Client: Which surface of the target does this nanobody cover?

Target, a DUF5615 family PIN-like protein from Cyclobacteriaceae: MIIFDENIEQRLVSKIENEGFEFVSIKGNYQGLSDKEIIHLAKEMQATIITEDKDFGELFFAHGLKNCSVIFLRYSRNEFEEVFNNLLSVLNNVLNKESLQFITIRAKSIRIKKI

Starting nanobody: DVQLVESGGGLVQAGGSLRVSCAASGRTSSIKLMGWFRQAPGKEREFVAAITLRRGFTYYADSVKGRFTISRDSAKNTVYLQMNSLKPEDTAVYYCAAALKIPAGTTISESRVDYWGQGTQVTVSS

Computed backbone of the complex, before any changes:
Amino acid sequence: MIIFDENIEQRLVSKIENEGFEFVSIKGNYQGLSDKEIIHLAKEMQATIITEDKDFGELFFAHGLKNCSVIFLRYSRNEFEEVFNNLLSVLNNVLNKESLQFITIRAKSIRIKKI
Amino acid sequence: DVQLVESGGGLVQAGGSLRVSCAASGRTSSIKLMGWFRQAPGKEREFVAAITLRRGFTYYADSVKGRFTISRDSAKNTVYLQMNSLKPEDTAVYYCAAALKIPAGTTISESRVDYWGQGTQVTVSS
Repeated sequence: MIIFDENIEQRLVSKIENEGFEFVSIKGNYQGLSDKEIIHLAKEMQATIITEDKDFGELFFAHGLKNCSVIFLRYSRNEFEEVFNNLLSVLNNVLNKESLQFITIRAKSIRIKKI
Repeated sequence: DVQLVESGGGLVQAGGSLRVSCAASGRTSSIKLMGWFRQAPGKEREFVAAITLRRGFTYYADSVKGRFTISRDSAKNTVYLQMNSLKPEDTAVYYCAAALKIPAGTTISESRVDYWGQGTQVTVSS
């Protein structure tokens, strides 16, 4: 199960859905959840969070909220296809592993940190 | 439009088992989740179980965990609820439910349901 942060562009969400992945709809009744609340939801649902929010990483590590896997995306608008392919290459693994991971995805790099 | 048709309700003795099914028809391609709610006489309708149609992620109310099993036919828009170790308290009208979005949380609110079936009666005698 995937939780997209509200800042993730819809084009990316749609392409991931077309690959047969499922995601929680947060918009609507869940608009305005704090980052702590999103982490708690991800733990309860055994979900992986996908986010572009740099401050999320600081909250996650600094506050010991290491209760779910996280994929952190860092890319520019012209880098979409590279970032999508990199995300797709790791997504099945992170969703199926019992060990929690923090993964940073850029157009030309993937960094995996076991938590 | 989407139609949900339940089947398999009936009368059963306490400790017995019953299987209900729900088939979705019509414009089903957007359905992401199907499941069951129930309403006993004089009570509010309550969540029972749900399953996501692509990956099979399951939801259960605490009152039915370990006794009820939800499943799906991945080739069809059909879900099944296997109800074991039935109790008189399980007596209710069971409603099939479908949602176009996967809601957050470990239980499903009625407000997240987009389509309802007409219900099937399950009666558990002591």

Consultant: It covers an exposed strand and the neighbouring helices and loops, where glutamates lie beside hydrophobic side chains. All structures and outcomes here are computed predictions, with no binding measured. Numbering is sequential along each chain, rather than by an antibody scheme.

Client: The first design has G56L in CDR2 and I102F in CDR3. Gly56 grazes target Glu22, while Ile102 rests against target Met1 and Glu22 and shares a backbone hydrogen bond with Ser25. What happens?

Consultant: Computed binding goes down sharply, and no reliable pose emerges. Either larger side chain might crowd the target's strand.

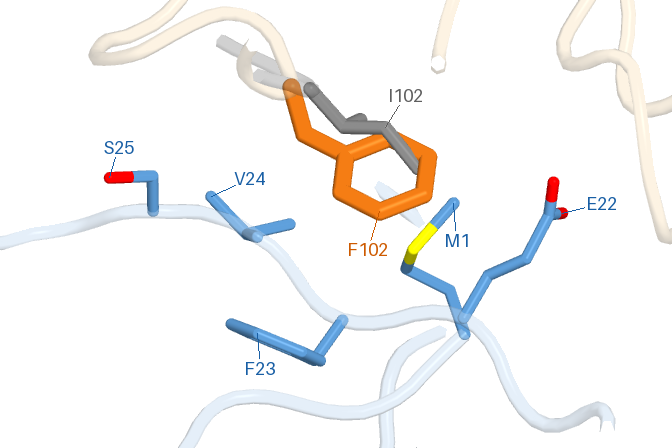
I102F overlaid on the parent's pose near target Met1 and Glu22 to Ser25, with the old side chain gray, the new orange and the target blue. Here and below, any dashes link polar atoms that lie close in one sampled model; the discussion ignores those that don't recur across predictions.

Client: What about Y59K and G105P? Tyr59 in CDR2 leans on target Met45, and Gly105 in CDR3 brushes target Leu41 and Met45.

Consultant: This scores far below the parent, with no trustworthy placement. Losing the aromatic contact or stiffening CDR3 could be responsible.

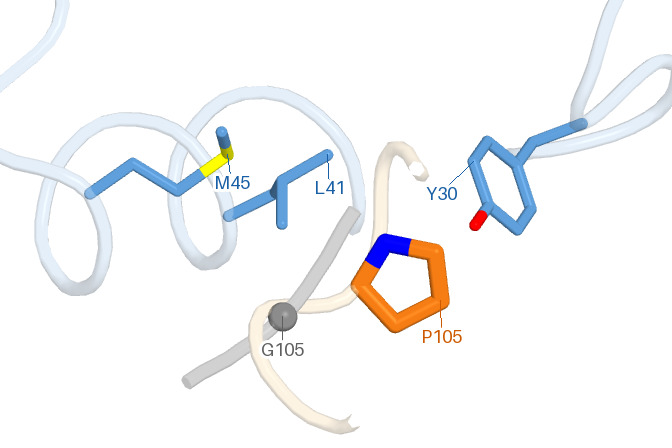
G105P beside target Tyr30, Leu41 and Met45.

Client: And G105T with P103A, whose proline lightly touches target Val24 and Met45?

Consultant: The pair is predicted to weaken binding greatly, leaving the pose uncertain. Proline restricts a backbone and glycine permits unusual turns, so either may help shape this loop.

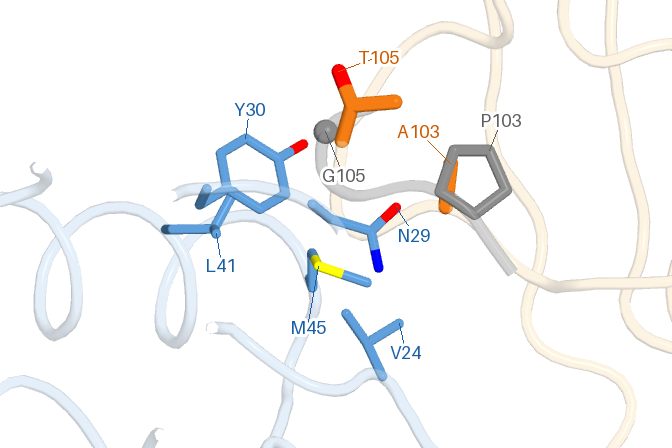
G105T and P103A near target Val24, Tyr30, Leu41 and Met45.

Client: How does L53R fare? Leu53 in CDR2 hardly reaches target Glu22.

Consultant: Computed binding is essentially unchanged, so the parent stays. Arg53 hydrogen-bonds to target Glu22 through its backbone, while binder Phe57 loses contact with target Met45. These changes may cancel.

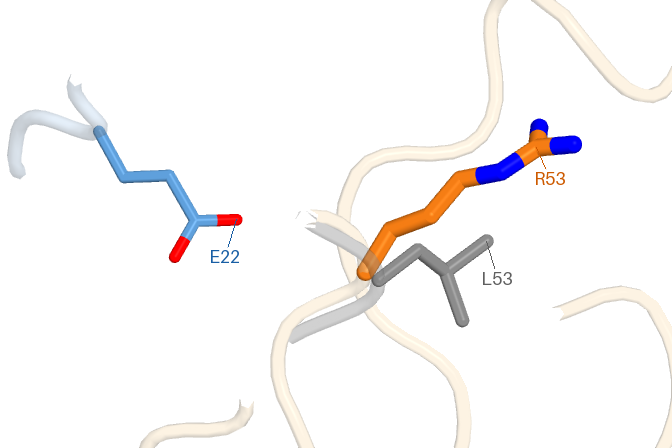
L53R beside target Glu22.

Client: Next come K32N and F57Y. Lys32 in CDR1 forms a salt bridge with target Glu17, and Phe57 in CDR2 lies against target Met1 and Met45.

Consultant: That design scores below the parent. The pose shifts, and neither new residue holds a steady contact. The salt bridge may help position the binder, though its loss is not isolated.

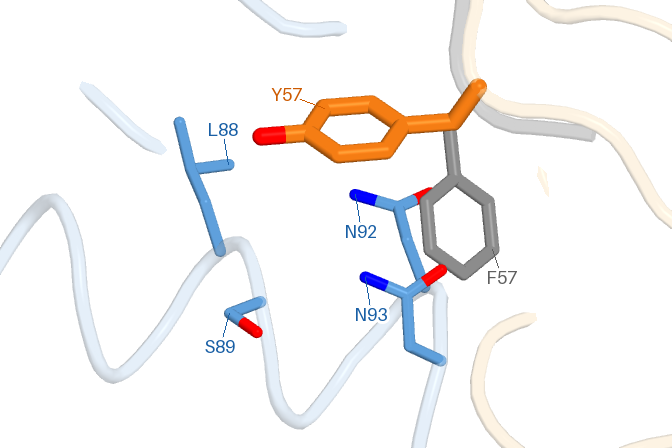
F57Y near target Leu88, Ser89, Asn92 and Asn93, with the parent overlaid on the variant's pose.

Client: Suppose F57Y comes with R55Q? Arg55 in CDR2 contacts target Phe21 and Glu22, hydrogen-bonding to Gly20's backbone and, through its own backbone, to Glu22.

Consultant: Computed binding goes up, and this becomes the parent. Gln55 trades the Gly20 bond for one to target Glu22's backbone. Tyr57 keeps both methionine contacts and adds a hydrogen bond to target Met45's backbone, while binder Ile102 gains target Val24. The hydroxyl plausibly anchors an already fitting ring, but either substitution could supply the gain.

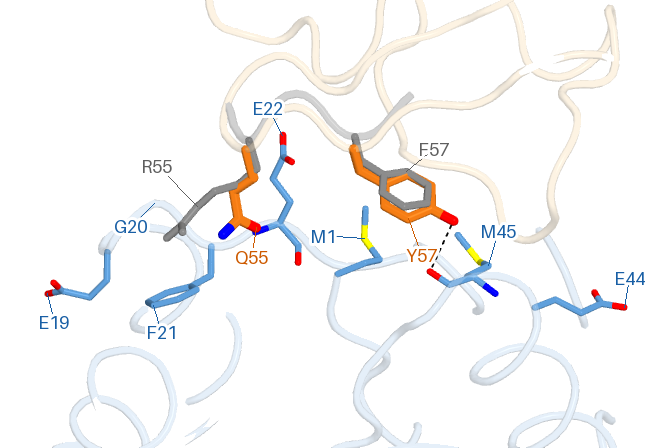
R55Q and F57Y with target Met1, Gly20, Phe21, Glu22 and Met45.

Client: What do G105K and T106K do? Gly105 skims the target helix carrying Leu41 and Met45, and Thr106 touches its Glu44.

Consultant: They are predicted to weaken binding severely, with no dependable pose. Lysine could complement glutamate, but these long side chains may not fit against the helix.

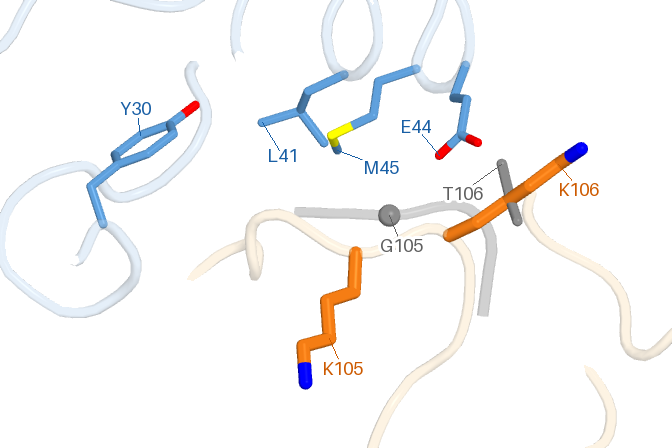
G105K and T106K near target Tyr30, Leu41, Glu44 and Met45.

Client: And G105S alone, beside the same helix?

Consultant: Computed binding goes down. Ser105 still only brushes target Leu41 and Met45, and binder Ala104 loses its Leu41 contact. Together with the earlier replacements, this suggests the loop needs glycine's small size or flexibility.

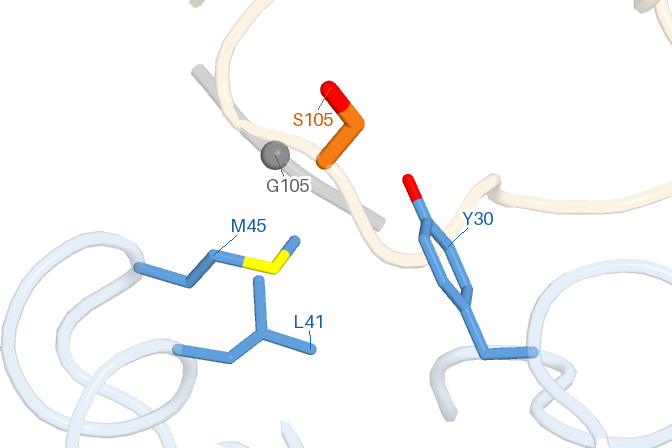
G105S beside target Tyr30, Leu41 and Met45.

Client: How about Q55Y with I102Y? Gln55 touches target Phe21 and hydrogen-bonds with Glu22; Ile102 meets target Met1, Glu22, Val24 and Ser25.

Consultant: The design scores well below the parent and cannot be placed reliably. Both designs with a ring at binder position 102 fare badly, suggesting limited room, although each carries another substitution.

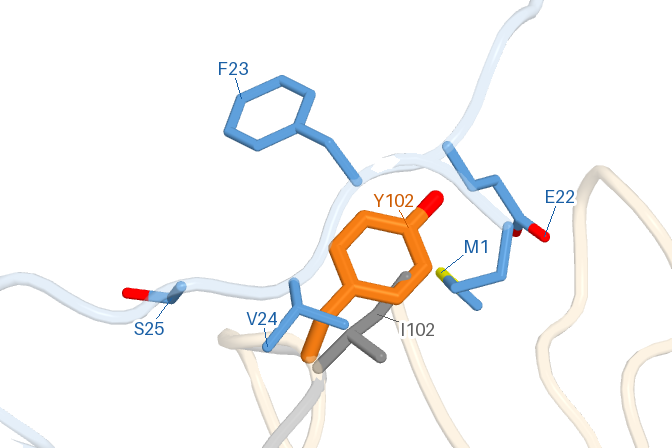
I102Y overlaid on the parent's pose near target Met1 and Glu22 to Ser25.

Client: What of R54Y? Arg54 in CDR2 sits against target Gly20 and Glu22, hydrogen-bonding to Glu17's backbone and, through its own backbone, to Glu22.

Consultant: Computed binding goes down steeply, and the pose is unresolved. Tyrosine probably cannot reproduce arginine's flexible reach and positive charge among these glutamates.

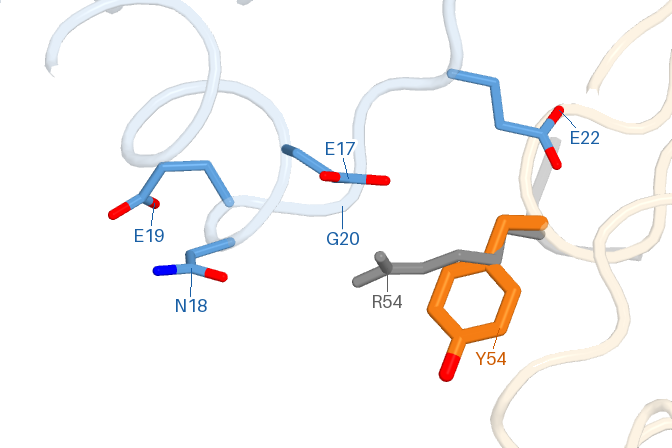
R54Y overlaid on the parent's pose near target Glu17, Gly20 and Glu22.

Client: Now L53R returns with A99L. Leu53 grazes target Glu22, and Ala99 in CDR3 has no lasting target contact.

Consultant: This scores above the parent, and both substitutions carry forward. Arg53 again makes its backbone hydrogen bond to target Glu22, while Leu99 makes no steady contact. Since L53R alone was neutral in the starting design, the contacts do not explain the gain.

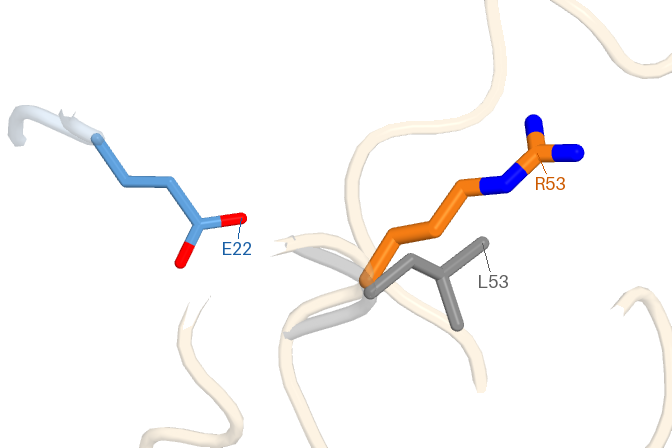
L53R next to target Glu22.

Client: What follows from T52R and Y57R in CDR2? Thr52 hydrogen-bonds to target Glu22, and Tyr57 engages target Met1 and Met45.

Consultant: Computed binding goes far down, without a credible pose. Arginine may be too long to replace threonine, or too polar for the methionine patch.

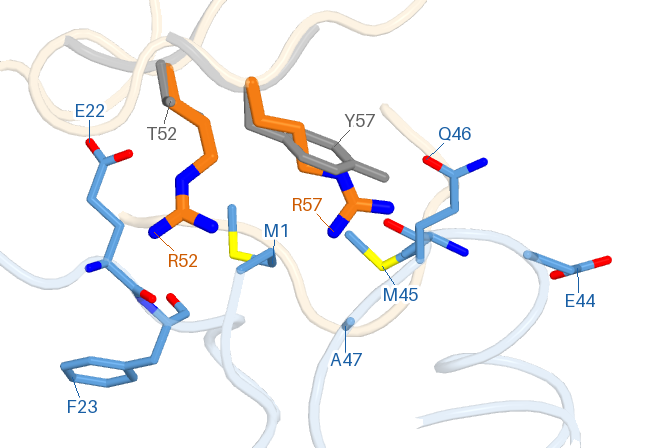
T52R and Y57R overlaid on the parent's pose near target Met1, Glu22 and Met45.

Client: And R54W with Y57M, replacing the arginine that reaches target Glu17 and the tyrosine on those methionines?

Consultant: Together they are predicted to weaken binding greatly, and no clear pose results. Both new residues are hydrophobic, but they may fail to replace the lost hydrogen bonds.

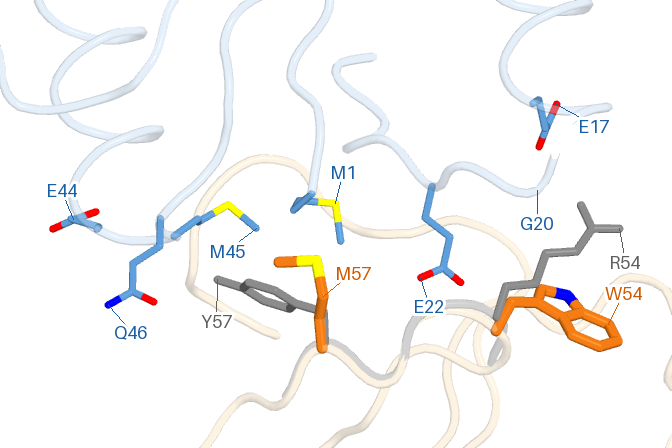
R54W and Y57M overlaid on the parent's pose near target Met1, Glu17, Glu22 and Met45.

Client: Y57E changes that tyrosine too, alongside P103R, where proline skims target Val24 and Met45. How does it compare?

Consultant: It scores far below the parent, with its placement uncertain. Charge beside hydrophobic residues could be costly, as could losing proline's constraint.

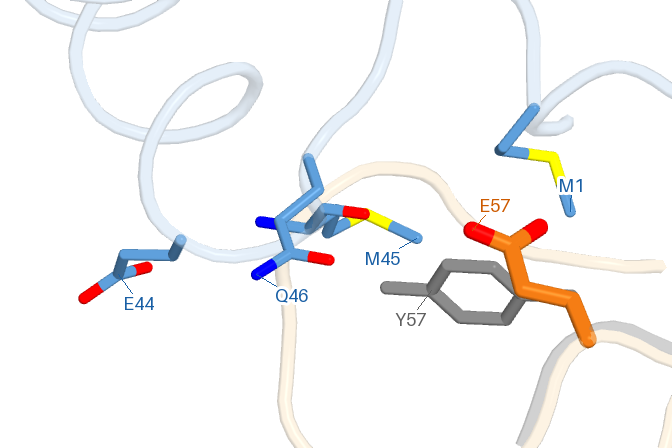
Y57E overlaid on the parent's pose near target Met1, Glu44, Met45 and Gln46.

Client: What about A104L? In the parent, Ala104 in CDR3 touches target Leu41.

Consultant: It is predicted to strengthen binding, giving a new parent. Leu104 contacts target Ile3, Val24, Tyr30 and Leu41, and its backbone hydrogen-bonds to Tyr30. Binder Lys101 also gains a hydrogen bond to target Asn29. Leucine probably fills a hydrophobic hollow that alanine leaves partly empty.

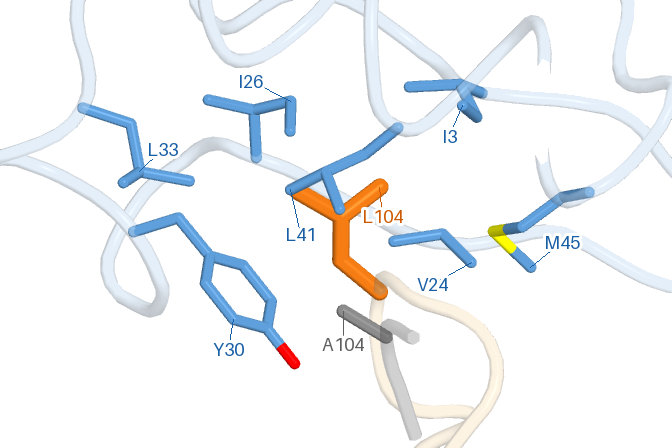
A104L among target Ile3, Val24, Tyr30 and Leu41.

Client: And L104I in that hollow, with Y57M at the target's methionine patch?

Consultant: Computed binding goes down substantially. Met57 retains only target Met1, and Ile104 exchanges target Ile3 for Leu33. Binder Arg54, Gln55 and Lys101 also lose hydrogen bonds. The missing tyrosine or isoleucine's different branching may unsettle the wider interface.

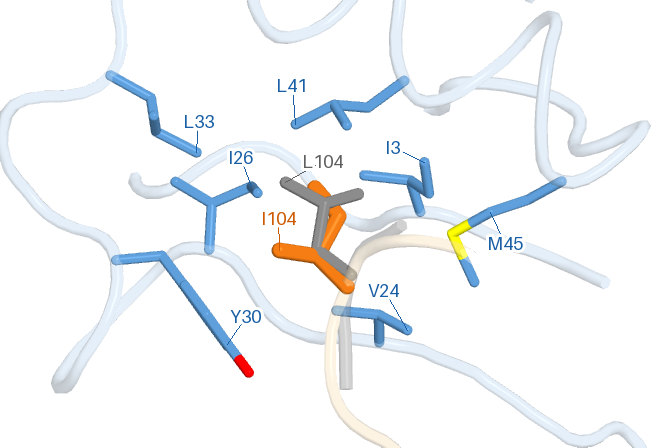
L104I among target Ile3, Val24, Tyr30, Leu33 and Leu41.

Client: Which design is best overall?

Consultant: The one carrying L53R, R55Q, F57Y, A99L and A104L. It scores far above the start, with a confidently predicted interface.

Final sequence: DVQLVESGGGLVQAGGSLRVSCAASGRTSSIKLMGWFRQAPGKEREFVAAITRRQGYTYYADSVKGRFTISRDSAKNTVYLQMNSLKPEDTAVYYCAALLKIPLGTTISESRVDYWGQGTQVTVSS

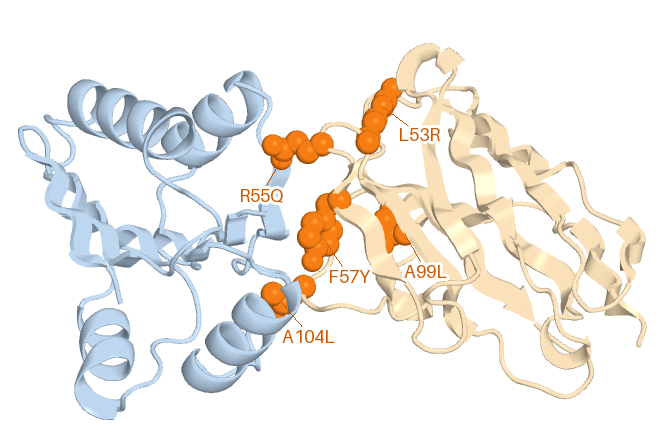
The final complex, with the target pale blue, the binder pale orange and side chains that differ from the start as orange spheres.

Client: So what does this target want from a binder?

Consultant: The predictions favor a polar CDR2 stretch around target Glu22, using Thr52 and the backbones of binder residues 53 to 55, with positively charged Lys32 and Arg54 reaching target Glu17. On the hydrophobic surface, they favor binder Tyr57 against target Met1 and Met45, aliphatic Ile102 along the strand, and Leu104 in the hollow by target Val24, Tyr30 and Leu41. Only that leucine's gain is isolated.

They also favor keeping binder Gly105 and avoiding aromatic replacements for Arg54. Less certainly, because those substitutions come paired, they argue against rings at binder position 102, charge or methionine at 57, a long side chain at 52, and replacing Pro103.